A binder at this site has to handle a mixed surface, where greasy side chains sit among positively charged lysine and arginine. Should it meet those charges with opposite ones, or cover the hydrocarbon around them? The target is the type II secretion system pilot lipoprotein GspS-beta from Thaumasiovibrio, and the binder is a nanobody of 112 residues. All structures and binding effects here come from computation, not from experiment.

Target sequence: MMKKTLTAILGVALLAGCASTSESDANLLAADRAEQLSRLMPLDIDKYKFVRAQSRDAVVLIEVLYGGGSKLAPSQMLAQSVINFCKDPSLRDVMGKGVHYAVTIRDIRGRPIAEQLVNEQACQQVAL

Starting nanobody: EVQLVESGGGLVQAGGSLRLSCVASGITISDNWMAWYRQPPGNERDWVATIDGDDTYYADSVKGRFTVSRDNAKNTLYLQMNSLEPEDTATYYCWDFDNTIWGQGTLVTVSS

Folding the sequences together gives this model.
């Protein structure tokens, strides 16, 4: 008869649910980070215009507009963004706490033409 | 409080012209990527034209017939539509890429 023990374990897991608290903390960190990034926007880097940062759950959604004309293609820009995000201690720190960045580059028609998820796993894949 | 309001739509015969306006309030559009889209009856919303600073871009179906422009003093985006065809019949929407906001739309009907 484990119903009371299971209830107590679930109750303790919820109270000591660092994963649930950590998930809630990750959501708050993502929202705070999105607001911080939004204050820097709009931001032009080469031919890429960073226009919005928002959060959804533990994901910072970054929107980038691109009309062409850079020597750095969208996929190369995103590859460089992974390196840059992974090397920045403050961007990297929140990834270790469960925050993800999702960077979307859109063309002049608003279509997504490149997308990149940046998280702790992606940083490990580039040996950073 | 933040709005894009389109106007200038109506009924026009094929070969005719219309100028659409999109007045922005609560935001300044002078440095923004702005666009026109259209939604033909029973179809998905299609891209028509984009303006970014002095740079303009057009869908192939409207190139040479439509001109997008902006009057910063009036905080207004325009679409000049010439040589209209029945296939141009749609509700036309203004879009601000920077603020991710749509207007309410203005209906253009081109009769044959």
């Amino acid at each position: 008869m484990m119903k009371k023990t299971l209830t107590a374990i679930l109750g303790v897991a919820l109270l000591a649910g660092c994963a649930s608290t950590s998930e809630s903390d990750a959501n708050l960190l993502a929202a705070d980070r999105a607001e911080q990034l939004s204050r820097l926007m709009p931001l032009d880097i080469d031919k890429y215009k960073f226009v919005r940062a928002q959060s959804r759950d533990a994901v910072v959604l970054i929107e980038v507009l691109y009309g062409g004309g850079s020597k750095l293609a969208p996929s190369q820009m995103l590859a460089q963004s992974v390196i840059n995000f992974c090397k920045d201690p403050s961007l990297r720190d929140v990834m270790g706490k469960g925050v993800h960045y999702a960077v979307t580059i859109r063309d002049i028609r608003g279509r997504p033409i490149a997308e990149q998820l940046v998280n702790e796993q992606a940083c490990q894949q580039v040996a950073l | 409080e933040v709005q894009l309001v389109e106007s200038g739509g109506g009924l026009v015969q094929a070969g005719g012209s219309l100028r659409l306006s999109c007045v922005a309030s609560g935001i300044t559009i002078s440095d923004n990527w702005m666009a026109w889209y259209r939604q033909p009856p029973g179809n998905e919303r299609d891209w028509v034209a984009t303006i970014d600073g002095d740079d303009t871009y057009y869908a192939d179906s409207v190139k040479g017939r439509f001109t997008v422009s902006r009057d910063n003093a009036k905080n207004t985006l325009y679409l000049q539509m010439n040589s209209l065809e029945p296939e141009d019949t749609a509700t036309y929407y203004c879009w601000d890429f920077d603020n991710t906001i749509w207007g309410q739309g203005t209906l253009v009907t081109v009769s044959s």

Residues are numbered sequentially along each chain, not by an antibody scheme. The site includes the target's strand residues K49, V51, R52, L65 and Y66, and its loop residues P42, G67 and D107 through G110. Each design makes one swap in the current lead, which at first is the starting nanobody.

## Design 1: position 57

What does Y57H do in CDR2? Predicted binding is reduced. The binder's Y57 rests against the target's I108, and with histidine the complex cannot be placed reliably. A smaller, more polar ring probably makes a poorer cover for isoleucine.

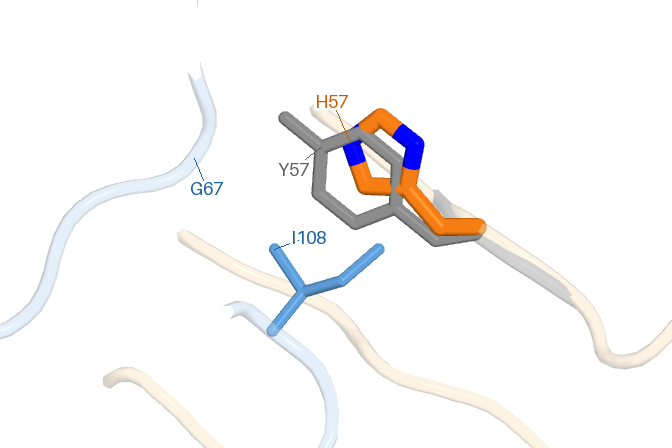
Y57H overlaid on the lead's pose near target G67 and I108, with the old side chain gray, the new one orange and target residues blue. The close-ups each come from a single predicted structure, whose polar contacts are dashed; the discussion ignores those that don't recur across predictions.

## Design 2: position 99

How does N99V fare in CDR3? It gives a predicted loss. The binder's N99 only grazes the target's R52, yet valine leaves the binding mode uncertain. So light a contact explains little, and the asparagine may matter more for the shape of its loop.

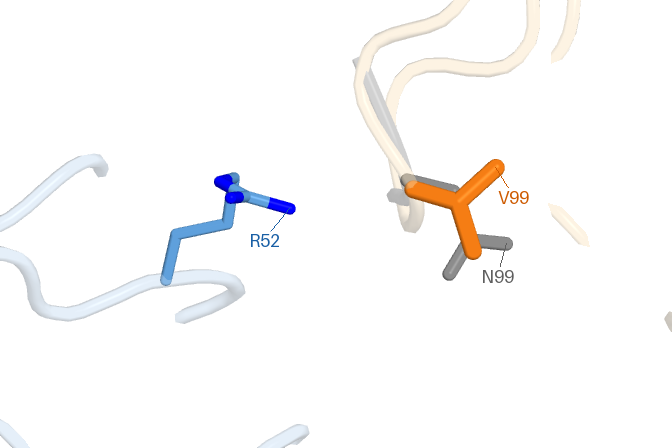
N99V overlaid on the lead's pose, beside target R52.

## Design 3: position 100

What follows from T100L, also in CDR3? The swap is predicted to be deleterious. The binder's T100 lies against the target's R52, while the leucine variant has no dependable modelled arrangement. The longer side chain may crowd the arginine.

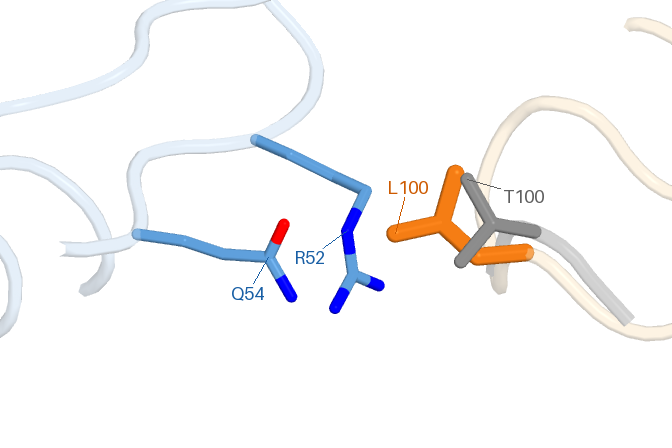
T100L overlaid on the lead's pose, with target R52 and Q54.

## Design 4: position 50

What happens with T50E in CDR2? Predicted binding is reduced. The binder's T50 both touches the target's I108 and hydrogen-bonds to its backbone. Glutamate yields no convincing complex, perhaps because it puts a long, charged group where a short hydroxyl-bearing one fits.

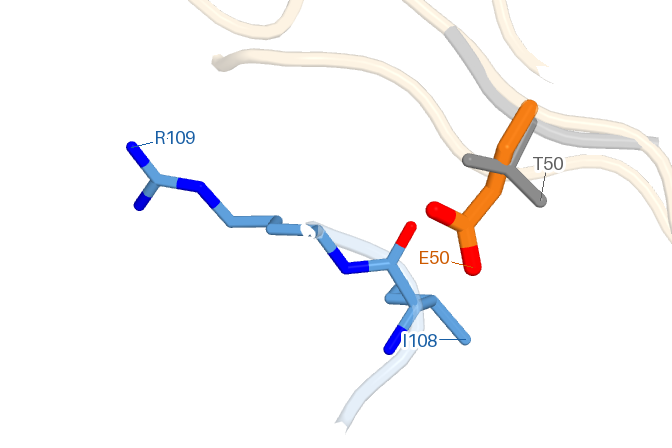
T50E overlaid on the lead's pose, with target I108 and R109.

## Design 5: position 32

How does N32D in CDR1 compare? The result is a predicted loss. The binder's N32 brushes the target's K49, so an acid might seem a natural partner, but the aspartate variant finds no well-defined placement. A nearby lysine does not guarantee a useful salt bridge.

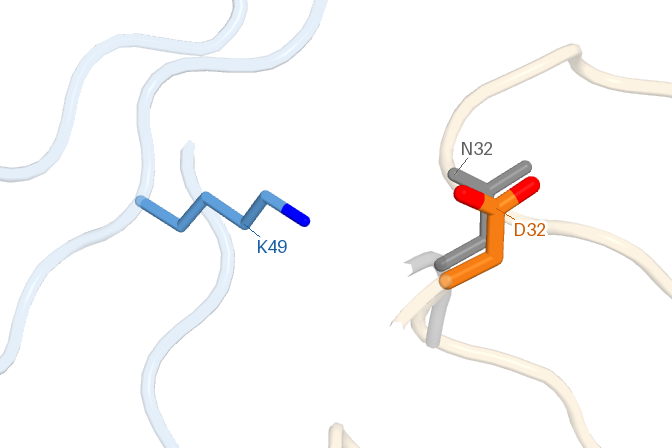
N32D overlaid on the lead's pose, beside target K49.

## Design 6: position 98

What does D98V do in CDR3? Predicted binding is essentially unchanged. The binder's D98 forms a salt bridge with the target's K49. Valine gives that up, instead nestling against the target's V51 and making a backbone hydrogen bond to R52. The new contacts seem to offset the lost charge pair, and the current lead keeps D98.

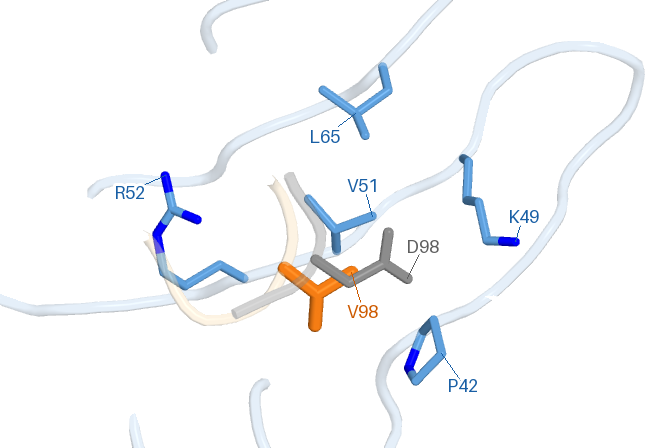
D98V among target P42, K49, V51, R52 and L65.

## Design 7: position 97

How does F97Y fare in CDR3? It is predicted to be deleterious. The binder's F97 sits against the target's L65, R109 and G110, and with tyrosine the docking becomes unreliable. The added hydroxyl may lack either room or a polar partner.

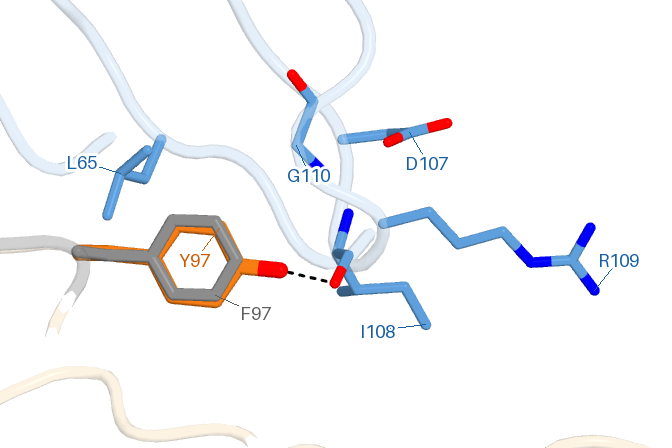
F97Y with target L65 and D107 through G110.

## Design 8: position 32

What comes of N32L in CDR1? Predicted binding is reduced. Leucine replaces the asparagine that skims the target's K49, and no clear binding mode emerges. Since an acidic and a greasy replacement both fall short, N32 may support CDR1 in a way its contacts do not show.

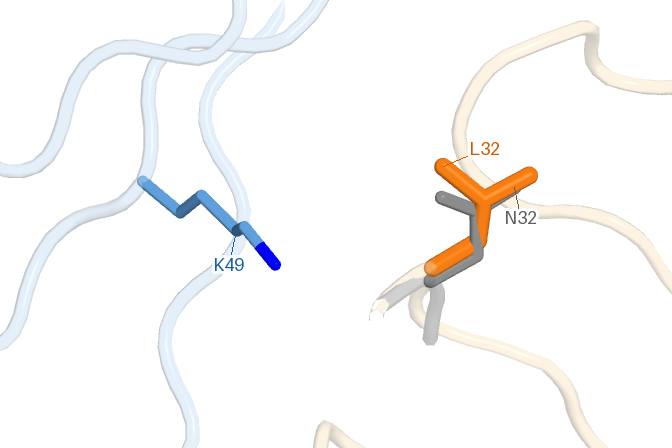
N32L beside target K49.

## Design 9: position 33

What is the effect of W33D in CDR1? It brings a predicted loss. The binder's W33 spreads across the target's L65, Y66 and I108, whereas the aspartate variant cannot be positioned with confidence. A small acid probably fails to cover this nonpolar patch, and is costly to bury.

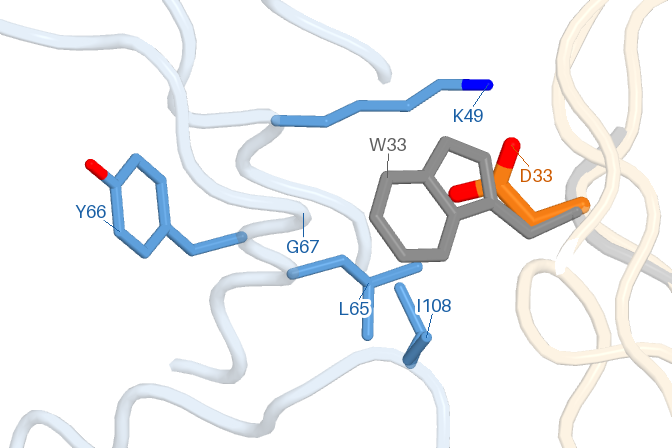
W33D overlaid on the lead's pose, with target K49, L65, Y66, G67 and I108.

## Design 10: position 50

How does T50S compare in CDR2? Predicted binding is reduced. Serine retains a hydroxyl that could bond to the backbone of the target's I108, but the modelled complex is uncertain. Threonine's methyl group may supply packing or hold the hydroxyl in place, a combination that glutamate also lacks.

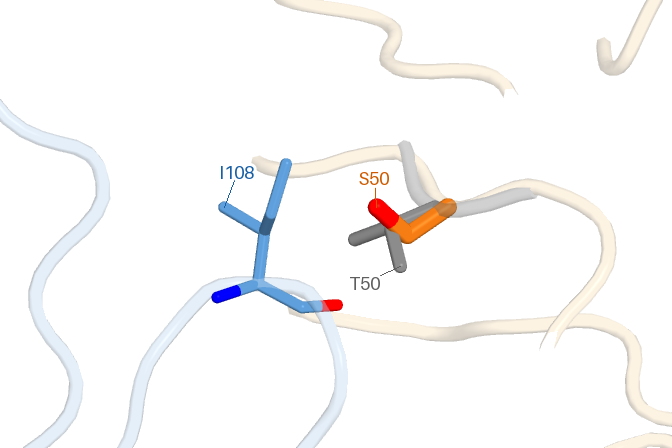
T50S overlaid on the lead's pose, beside target I108.

## Design 11: position 97

What does F97A do in CDR3? The swap is predicted to be deleterious. Alanine removes the ring that meets the target's L65, R109 and G110, and the binder has no settled placement. A lone methyl group likely leaves a gap between strand and loop.

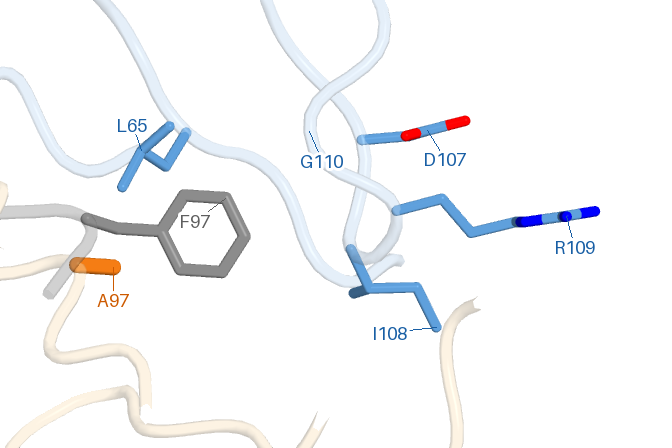
F97A with target L65 and D107 through G110.

## Design 12: position 99

What happens with N99S in CDR3? A predicted loss follows. Asparagine's contact with the target's R52 is marginal, yet serine, like valine, gives no trustworthy complex. Being small and polar is apparently not enough, though the contacts do not reveal why.

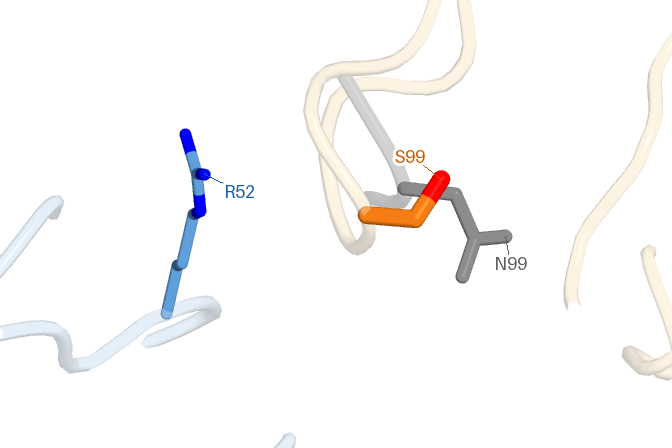
N99S beside target R52.

## Design 13: position 98

How does D98Y fare in CDR3? Predicted binding is improved. The salt bridge to the target's K49 gives way to a ring lying against the target's P42, V51 and L65. Valine reaches V51 and only breaks even, so wider coverage of this patch plausibly helps. This design becomes the current lead, and Y98 is carried forward.

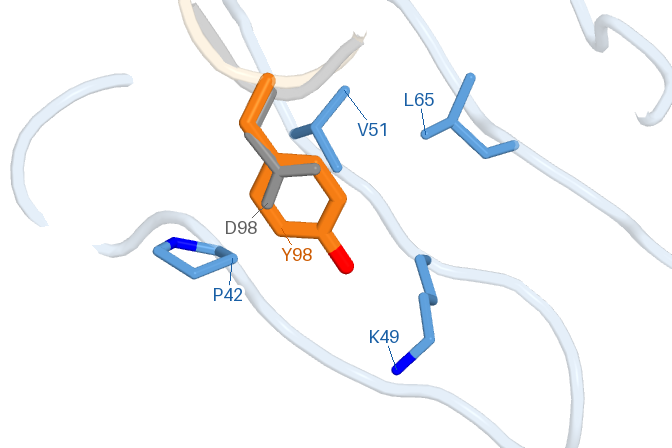
D98Y among target P42, K49, V51 and L65.

## Design 14: position 98

What does Y98F do to the current lead? It gives a predicted loss. Phenylalanine still meets the target's P42 and V51, but touches K49 in place of L65, and the binder's neighboring F97 loses contact with the target's R109. Tyrosine's hydroxyl may help seat the ring and its loop, although no hydrogen bond is identified for it.

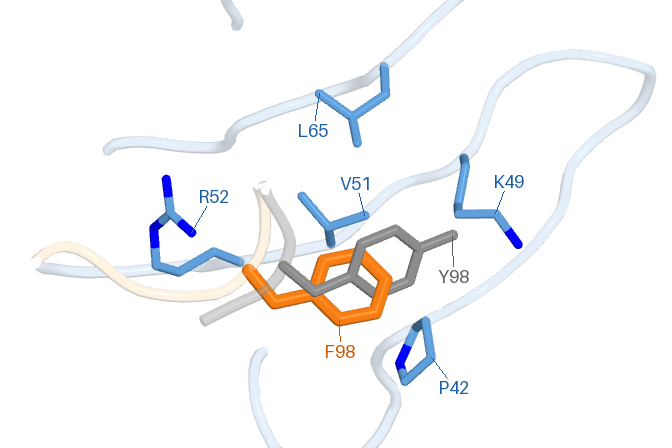
Y98F among target P42, K49, V51, R52 and L65.

## Design 15: position 97

What comes of F97W in CDR3? Predicted binding is sharply reduced. Phenylalanine fits against the target's L65, R109 and G110, but tryptophan leaves no credible arrangement of the pair. As with tyrosine, the extra bulk may be more than this space accepts.

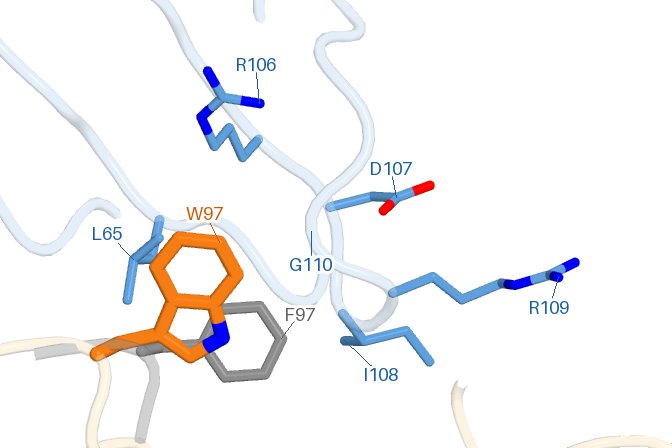
F97W with target L65 and R106 through G110.

## Design 16: position 97

How does F97M compare? It is predicted to be deleterious. Methionine offers a flexible, greasy chain to the target's L65, R109 and G110, yet its placement is unresolved. Taken with alanine, tyrosine and tryptophan, this suggests a need for phenylalanine's particular size and flat shape.

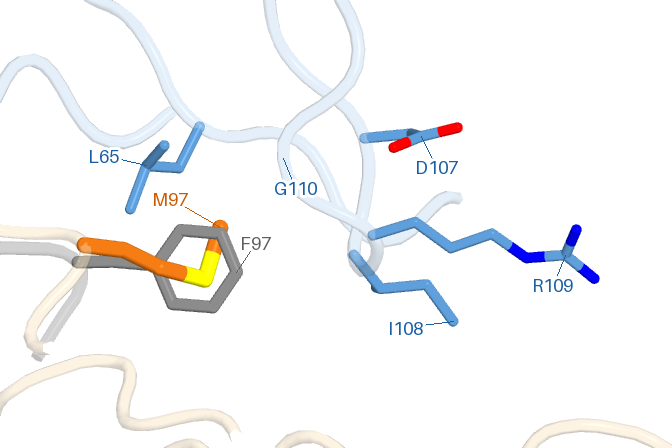
F97M with target L65 and D107 through G110.

## Design 17: position 57

What is the effect of Y57T in CDR2? The predicted loss is large. The tyrosine ring that covers the target's I108 is gone, and the complex is poorly defined. Threonine is probably too short to take over, which agrees with the histidine result in favoring a large aromatic surface.

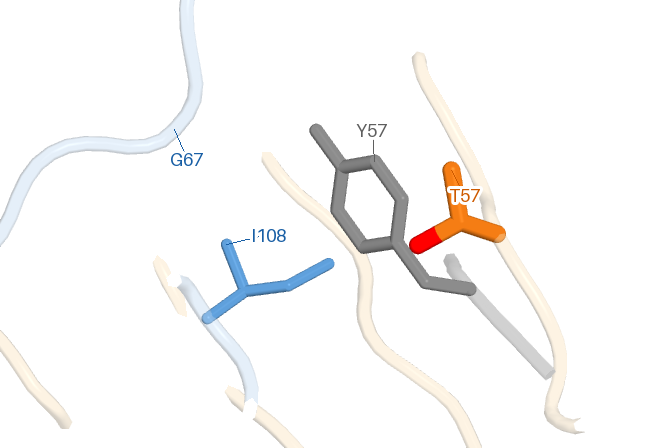
Y57T with target G67 and I108.

## Design 18: position 100

What does T100A do in CDR3? It brings a large predicted gain. Alanine lies against the target's R52 just as threonine does, so the contact alone does not explain the change. Given the loss with leucine in the starting nanobody, a smaller side chain may let CDR3 settle more comfortably beside the arginine. A100 joins Y98 in the current lead.

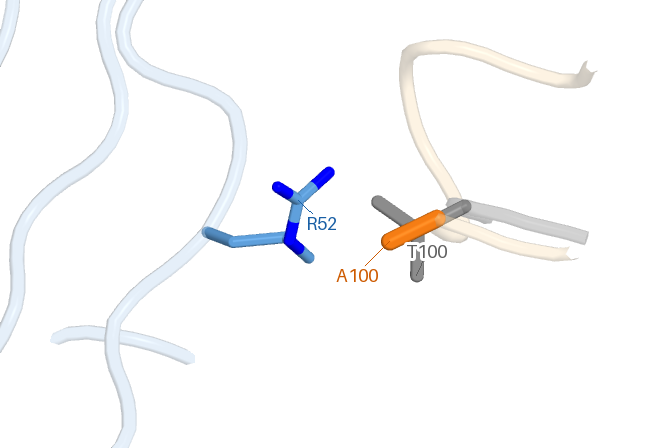
T100A beside target R52.

## What the target asks of a binder

The best design overall carries D98Y and T100A. Its predicted binding is greatly improved over the start, and its modelled interface is moderately confident.

Final nanobody: EVQLVESGGGLVQAGGSLRLSCVASGITISDNWMAWYRQPPGNERDWVATIDGDDTYYADSVKGRFTVSRDNAKNTLYLQMNSLEPEDTATYYCWDFYNAIWGQGTLVTVSS

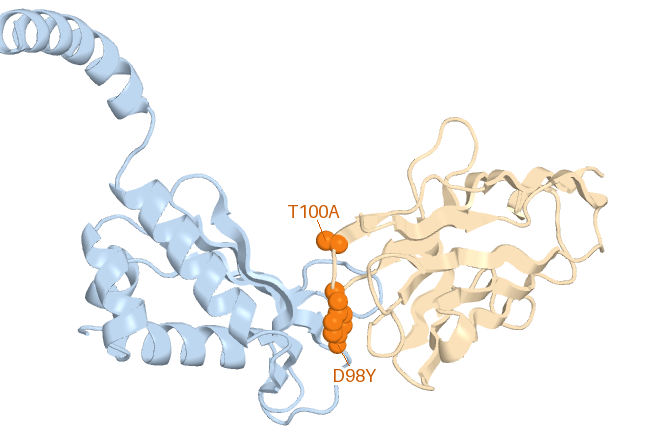
The whole final complex, with the target pale blue, the binder pale orange and the changed side chains as orange spheres.

The predictions favor a binder that encloses the target's I108 and R109. In the final model, the binder's W33, W47, T50, Y57 and F97 surround I108, while T50 and the framework residue Y37 hydrogen-bond to the backbone of I108 and R109, respectively. W33 also extends over the target's K49, L65, Y66 and G67. The preferred side chains are large aromatics at 33 and 57, threonine at 50 and phenylalanine at 97. Y37 and W47 are never varied, so their importance is inferred from contacts alone.

Along the target's strands, the predictions favor tyrosine at binder position 98, covering P42, V51 and L65, over a salt bridge to K49. They favor a small alanine at 100 beside the target's R52, which also makes backbone hydrogen bonds with the binder's F97 and Y98.

The swaps they discourage are acids at binder positions 32, 33 and 50, smaller side chains at 57, a larger or smaller one at 97, and extra bulk at 100. The asparagines at 32 and 99 are best kept, since every replacement tried reduces predicted binding despite their faint contacts. For all its positive charge, this site appears to reward close-fitting shape more than charge pairing.